# Nanobody substitutions against a cupin domain

A site built mostly from loops poses an awkward chemical problem. Glycines and other small residues offer backbone and little nonpolar surface, while nearby charged side chains are already well served by water. A binder has to make displacing that water worthwhile.

The target is a cupin type-2 domain-containing protein from Pseudomonadota, possibly one domain of it, and the binder is a nanobody. Every structure and every effect on binding described here comes from computation, not experiment.

Target sequence: MPFFKLDEIPGAVVAPGHSTAYGPTITGDELEIGWYTEPKGTGAKAHHHKSEQMMLVVSGRLRMRIADETREIGPGEVALILSDQEHEQIALEEGTRFVSFKTSTGQVPDGE

Starting nanobody: QVQLVESGGGLVQSGDSLRLSCTASGRSIEYMILGWYRQAPGKRRELVADINPIGITNYADSVKGRFTISRDNTKDTVYLQMNSLKPEDTAVYYCNAYDFEASEDYWGKGTQVTVSS

Numbering is sequential along each chain rather than by an antibody scheme. Substitutions are always in the nanobody, whose binding loops are CDR1, CDR2 and CDR3. Each trial is compared with the working design, the best so far, which changes only when a substitution is said to be kept.

## CDR1 and CDR3 against the target's loops

Trial 1. Ile33 in CDR1 rests against the target's His18. What does Ile33Leu do?

Prediction: The variant is expected to be a stronger binder, and Leu33 is kept. It packs against target Thr20. The nanobody's Asp50 gains a hydrogen bond to the target's Gly17 backbone and its Ile56 reaches target Tyr22, although Tyr31 and Pro53 each lose some packing. Moving the side chain's branch outward probably lets the loops seat differently.

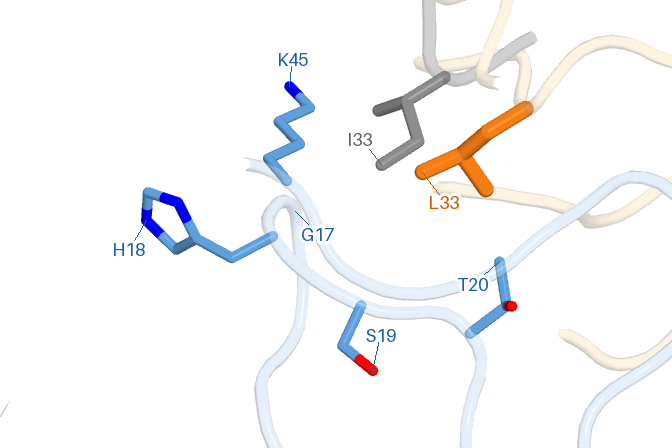
Ile33Leu is shown near target Gly17, His18 and Thr20, with the old side chain gray, the new one orange and target residues blue. In every panel, a dashed line is a polar contact in that particular model; the text counts only contacts that most of the models share.

Trial 2. Phe100 in CDR3 lies against the target's Thr20, Thr42, Gly43, Ala44 and Ile90. How does Phe100Leu fare?

Prediction: Predicted binding is far weaker, and no reliable complex emerges. Leucine is hydrophobic too, but probably cannot cover these small residues as a flat ring does.

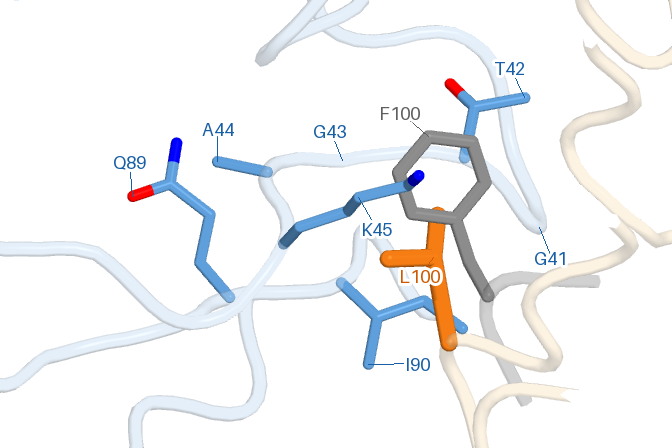
Phe100Leu is shown with target Thr42, Gly43, Ala44 and Ile90.

Trial 3. Glu101 in CDR3 forms a salt bridge with target Arg63 and touches target Ile90. What follows from Glu101Tyr?

Prediction: Predicted binding is about the same. Tyr101 packs against target Gly41 and Ile90, and its backbone hydrogen-bonds to Arg63. These contacts may offset the missing charge pair.

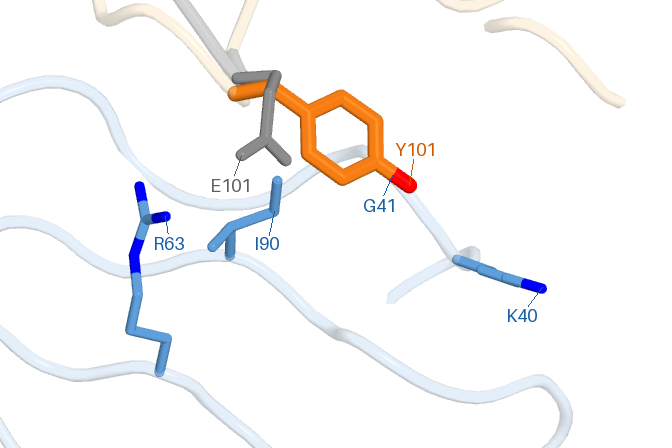
Glu101Tyr is shown with target Gly41, Arg63 and Ile90.

Trial 4. Leu33 touches target Thr20, and Tyr98 in CDR3 leans on target Lys45. What happens with Leu33Ile plus Tyr98Met?

Prediction: The pair badly underperforms in silico, leaving the binding orientation uncertain. Since the starting design forms an interface with Ile33, suspicion falls on Met98. Its flexible chain offers the lysine neither a ring nor an opposite charge.

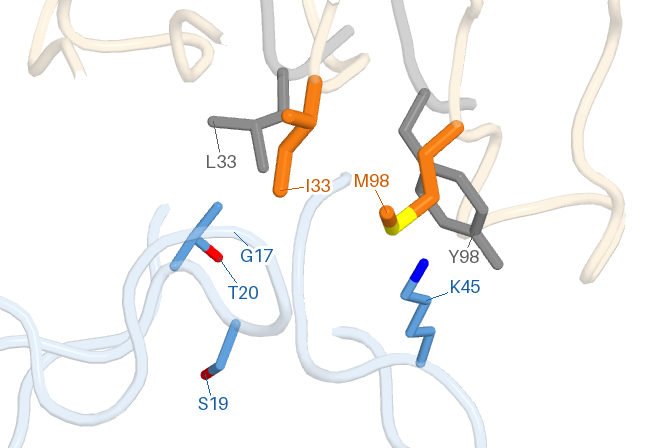
Leu33Ile and Tyr98Met are shown with target Gly17, Thr20 and Lys45.

Trial 5. What if Leu33Tyr puts a ring in place of the leucine at target Thr20?

Prediction: The substitution is computed to be unfavorable. Tyr33 hydrogen-bonds to the target's Gly17 backbone and touches Gly17, Ser19 and Lys45. Despite small gains elsewhere, the nanobody's Asp50, Ile56 and Asn58 lose contacts, suggesting that the bulkier residue displaces CDR2.

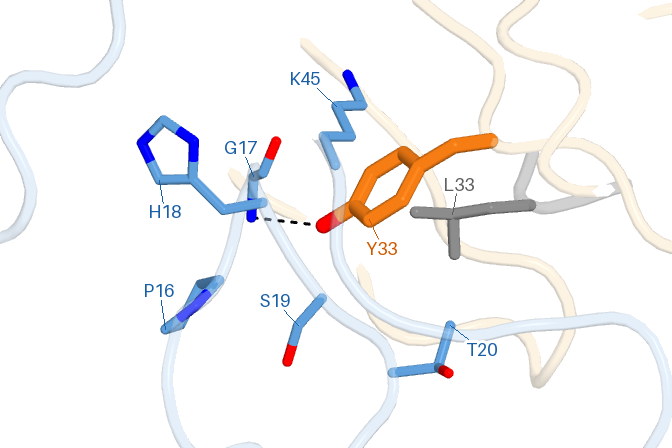
Leu33Tyr is shown with target Gly17, Ser19, Thr20 and Lys45.

Trial 6. Phe100 covers the target's Thr42 to Ala44 stretch, and Asp105 in CDR3 pairs with target Lys45. How do Phe100Tyr and Asp105Leu do together?

Prediction: The predicted effect is strongly negative, with no dependable model of the complex. A hydroxyl is added to a packed ring and a charge is removed, and this trial alone cannot divide the cost between them.

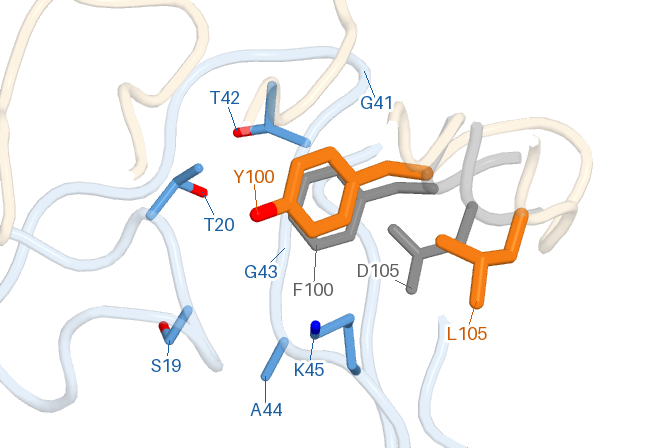
Phe100Tyr and Asp105Leu are shown with target Thr42, Gly43, Ala44 and Lys45.

Trial 7. Phe100 reaches from target Thr20 to Ile90. What is the effect of Phe100Ser?

Prediction: This is expected to be a much weaker binder, and it cannot be placed reliably on the target. Small, polar serine presumably leaves the ring's footprint uncovered.

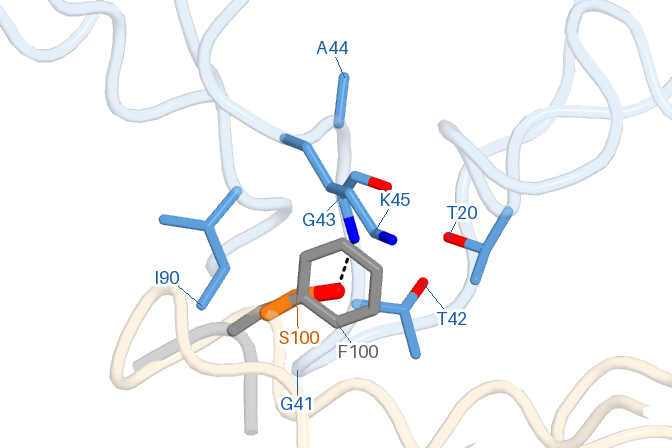
Phe100Ser is shown with target Thr20, Thr42, Ala44 and Ile90.

## Around Gly17, Thr20 and Tyr22 of the target

Trial 8. Asn52 in CDR2 sits against target Thr20. What does Asn52Tyr bring?

Prediction: It is computed to be highly unfavorable, and the complex becomes uncertain. There may be too little room here for a large aromatic side chain.

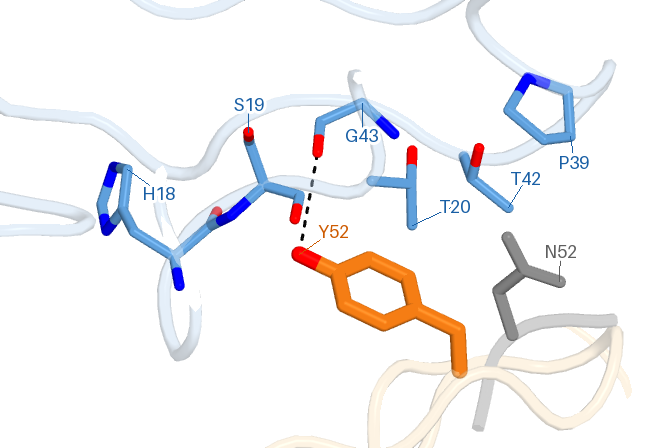
Asn52Tyr is shown with target Thr20, Pro39 and Thr42.

Trial 9. Leu33 contacts target Thr20, while Asp50 in CDR2 hydrogen-bonds to the target's Gly17 backbone. What comes of Leu33Ser with Asp50Thr?

Prediction: Predicted binding is weaker. Neither new residue holds a consistent contact with the target. Both are probably too short, though their effects cannot be separated.

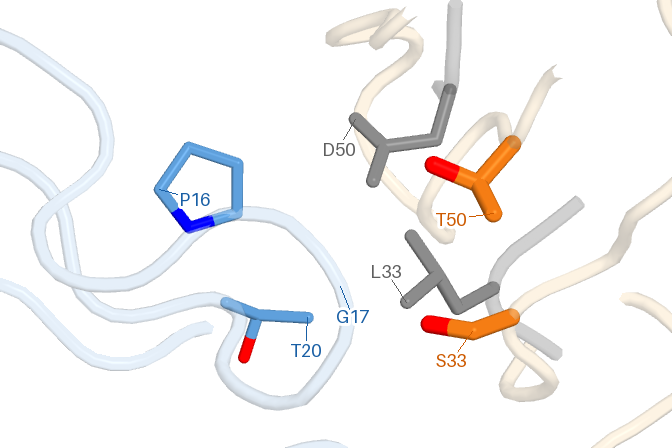
Leu33Ser and Asp50Thr are shown with target Pro16, Gly17 and Thr20.

Trial 10. Phe100 and Glu101 both touch target Ile90, and Glu101 pairs with target Arg63. How does Phe100Leu combine with Glu101Asp?

Prediction: The variant underperforms by a wide margin in silico and has no trustworthy bound arrangement. Phe100Leu does this alone, so little can be learned about the shorter acid.

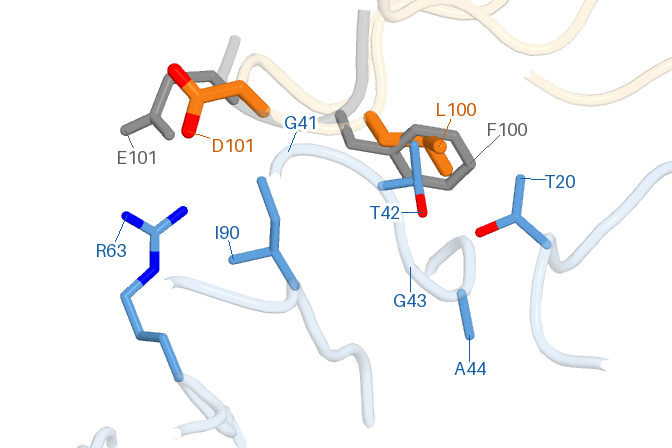
Phe100Leu and Glu101Asp are shown with target Thr42, Arg63 and Ile90.

Trial 11. Leu33 meets target Thr20, and Glu101 meets target Arg63 and Ile90. What about Leu33Tyr with Glu101Tyr?

Prediction: The predicted effect is negative. Tyr101 repeats its contacts from trial 3, and Tyr33 again takes the hydrogen bond to target Gly17 while Asp50 loses its own. Asp105 also loses its salt bridge. The single substitutions point to Tyr33 as the likely cause.

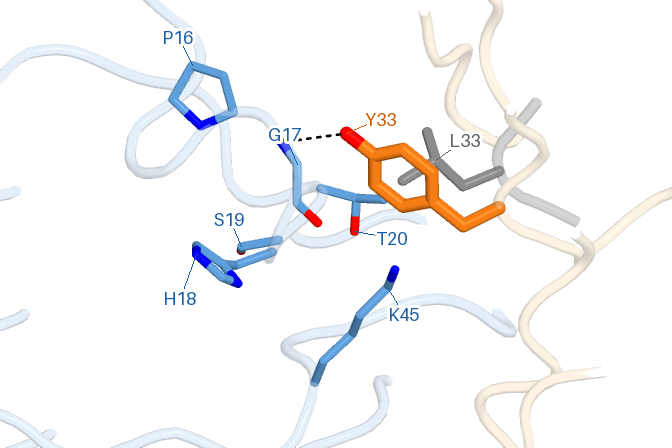
Leu33Tyr is shown with target Gly17, Thr20 and Lys45.

Trial 12. Phe100 touches target Thr20 and Ile90 as well as Thr42 to Ala44. What does Phe100Tyr do alone?

Prediction: The variant is expected to be a weaker binder. Tyr100 stays on Thr42, Gly43 and Ala44 but loses Thr20 and Ile90, and the nanobody's Asp50, Ile56 and Glu101 also give up contacts. Accommodating the hydroxyl probably shifts the ring. The drop is smaller than in trial 6, suggesting that Asp105Leu adds to the cost there.

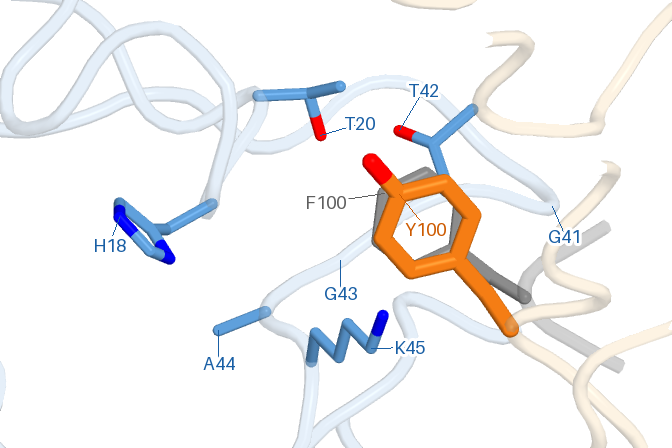
Phe100Tyr is shown with target Thr20, Thr42, Gly43 and Ala44.

Trial 13. Ile56 in CDR2 rests on target Tyr22, and Tyr98 on target Lys45. How do Ile56Asn and Tyr98Phe fare?

Prediction: The pair underperforms in silico. Asn56 touches target Val13 and Tyr22, and Phe98 still lies against Lys45, so the contacts do not explain the result. A polar amide on a nonpolar patch or the missing hydroxyl could be responsible.

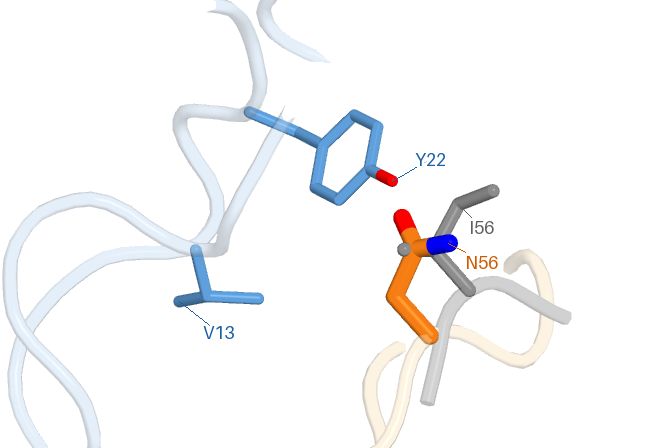
Ile56Asn is shown with target Val13 and Tyr22.

## From Thr20 to Lys45 and Glu88 of the target

Trial 14. What happens when Phe100Ile replaces the ring lying along target Thr42, Gly43 and Ala44?

Prediction: Predicted binding is much weaker, with no well-defined complex. As with leucine, a branched aliphatic chain seems a poor stand-in for a flat face.

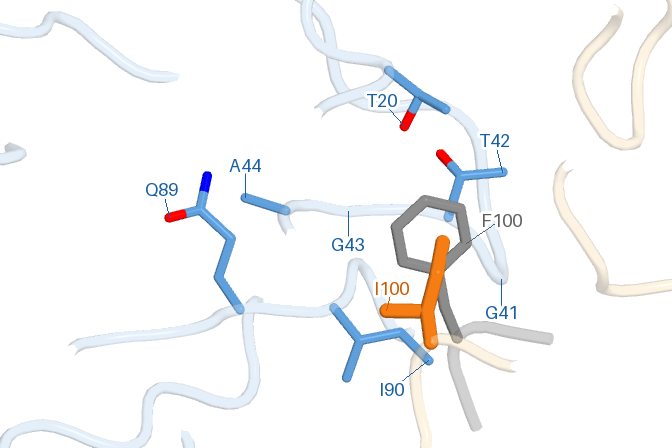
Phe100Ile is shown with target Thr42, Gly43, Ala44 and Ile90.

Trial 15. Tyr98 packs against target Lys45. What changes with Tyr98Asp?

Prediction: The predicted effect is roughly neutral. Asp98 forms a salt bridge with Lys45, and the nanobody gains contacts at target Pro39 and Lys40 while losing others at Gly17, Glu88 and Ile90. The gains and losses appear to balance.

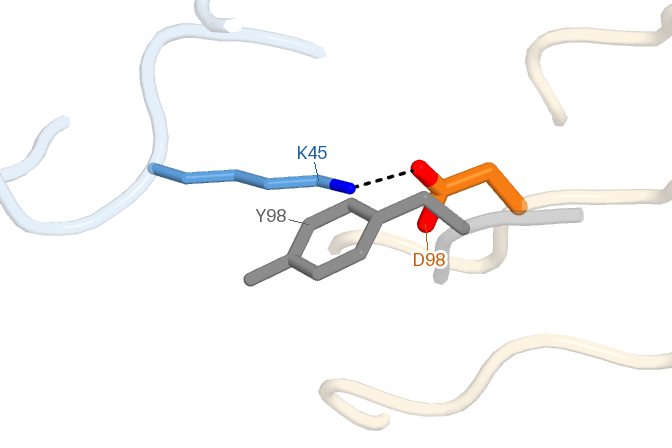
Tyr98Asp is shown with target Lys45.

Trial 16. Leu33 packs against target Thr20. How does Leu33Gly compare?

Prediction: It is computed to be unfavorable, and the nanobody's placement is uncertain. Glycine has no side chain to pack and may also loosen CDR1.

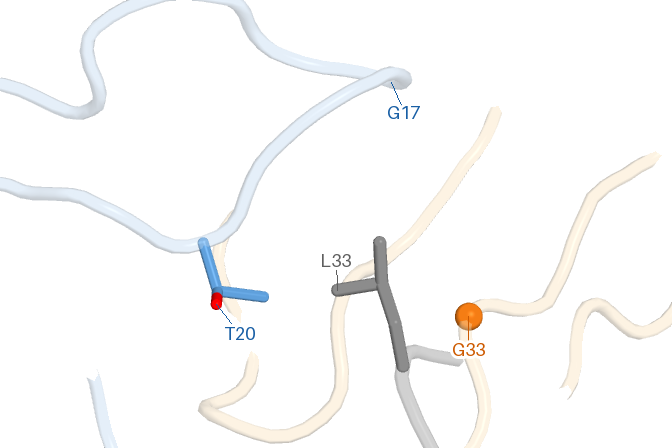
Leu33Gly is shown with target Gly17 and Thr20.

Trial 17. Ser103 in CDR3 hydrogen-bonds to Glu88, on a target strand. What does Ser103Arg do?

Prediction: The variant performs about equally in silico. Arg103 packs against Glu88 and forms a salt bridge with it, but also approaches the target's positive Arg65, and Asp105 loses its pairing with target Lys45. Attraction and repulsion may cancel.

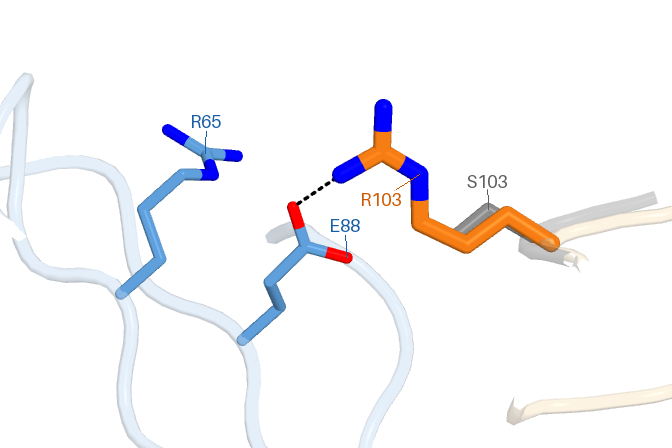
Ser103Arg is shown with target Arg65 and Glu88.

## CDR2 and the target's prolines

Trial 18. In CDR2, Asn52 touches target Thr20 and Ile54 touches target Pro39. What results from Asn52Pro with Ile54Val?

Prediction: The pair outperforms the working design in silico, and both are kept. Pro52 only grazes target Thr20 and Thr42, Val54 is in slight contact with target Pro39 and Glu94, and the Asp105 salt bridge disappears. These contacts do not account for the gain. Proline may stiffen the loop, but neither substitution is tested alone.

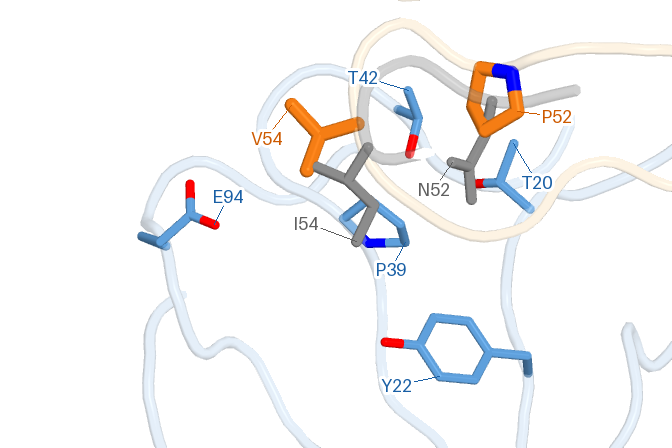
Asn52Pro and Ile54Val are shown with target Thr20, Pro39, Thr42 and Glu94.

Trial 19. Asn58 in CDR2 lies against target Pro16. What is the effect of Asn58Val?

Prediction: Predicted binding is far stronger, and Val58 is kept. It packs against target Val13 as well as Pro16, and Val54 settles onto target Pro39. Valine probably suits this nonpolar patch because, unlike an amide, it sacrifices no hydrogen bonds to water when buried.

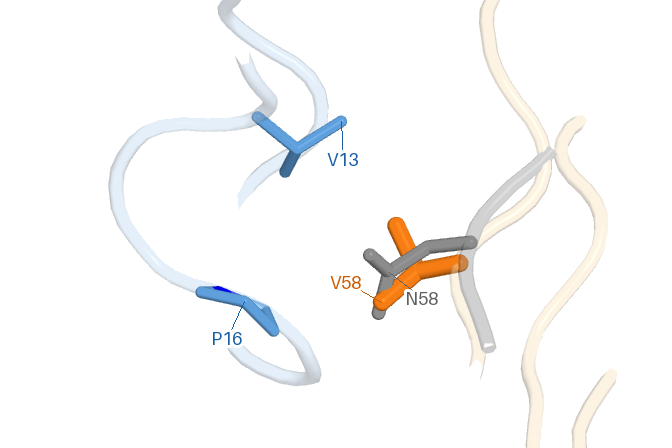
Asn58Val is shown with target Val13 and Pro16.

## What this target wants from a binder

The best design carries Ile33Leu, Asn52Pro, Ile54Val and Asn58Val. It is expected to be a far stronger binder than the start, and its interface is modelled with confidence.

Final nanobody: QVQLVESGGGLVQSGDSLRLSCTASGRSIEYMLLGWYRQAPGKRRELVADIPPVGITVYADSVKGRFTISRDNTKDTVYLQMNSLKPEDTAVYYCNAYDFEASEDYWGKGTQVTVSS

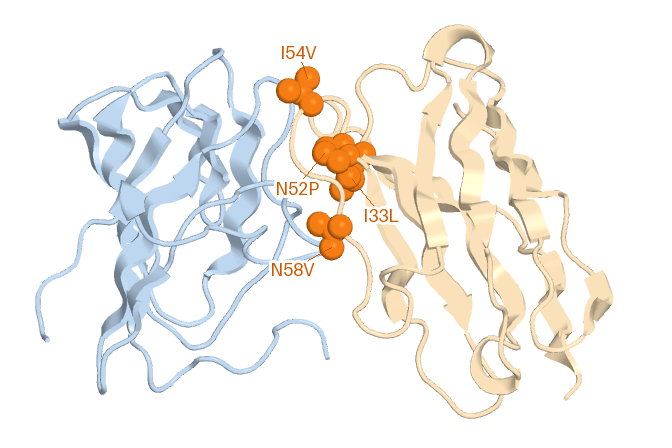
The final complex is shown with the target pale blue, the nanobody pale orange and the side chains that differ from the start as orange spheres.

The predictions favor phenylalanine at nanobody position 100, lying across target Thr20, Thr42 to Ala44 and Ile90. Aliphatic or small polar replacements are strongly disfavored, and even tyrosine carries a cost. At position 33 they favor leucine against target Thr20, over isoleucine, tyrosine or glycine, with Asp50 nearby to bond to the target's Gly17 backbone.

They also favor compact nonpolar side chains along CDR2. Val58 and Ile56 cover the target's Val13, Pro16 and Tyr22, with framework Leu47 also on Pro16. Pro52 and Val54 are supported only as a pair, and tyrosine at 52 is best avoided.

The target's charged residues allow more choice. Nanobody position 98 accepts tyrosine or aspartate at Lys45, though apparently not methionine. Position 101 accepts glutamate or tyrosine at Arg63, and position 103 serine or arginine at Glu88. The new salt bridges tried bring no clear predicted gain, so the predictions favor refining nonpolar fit while leaving Phe100 in place.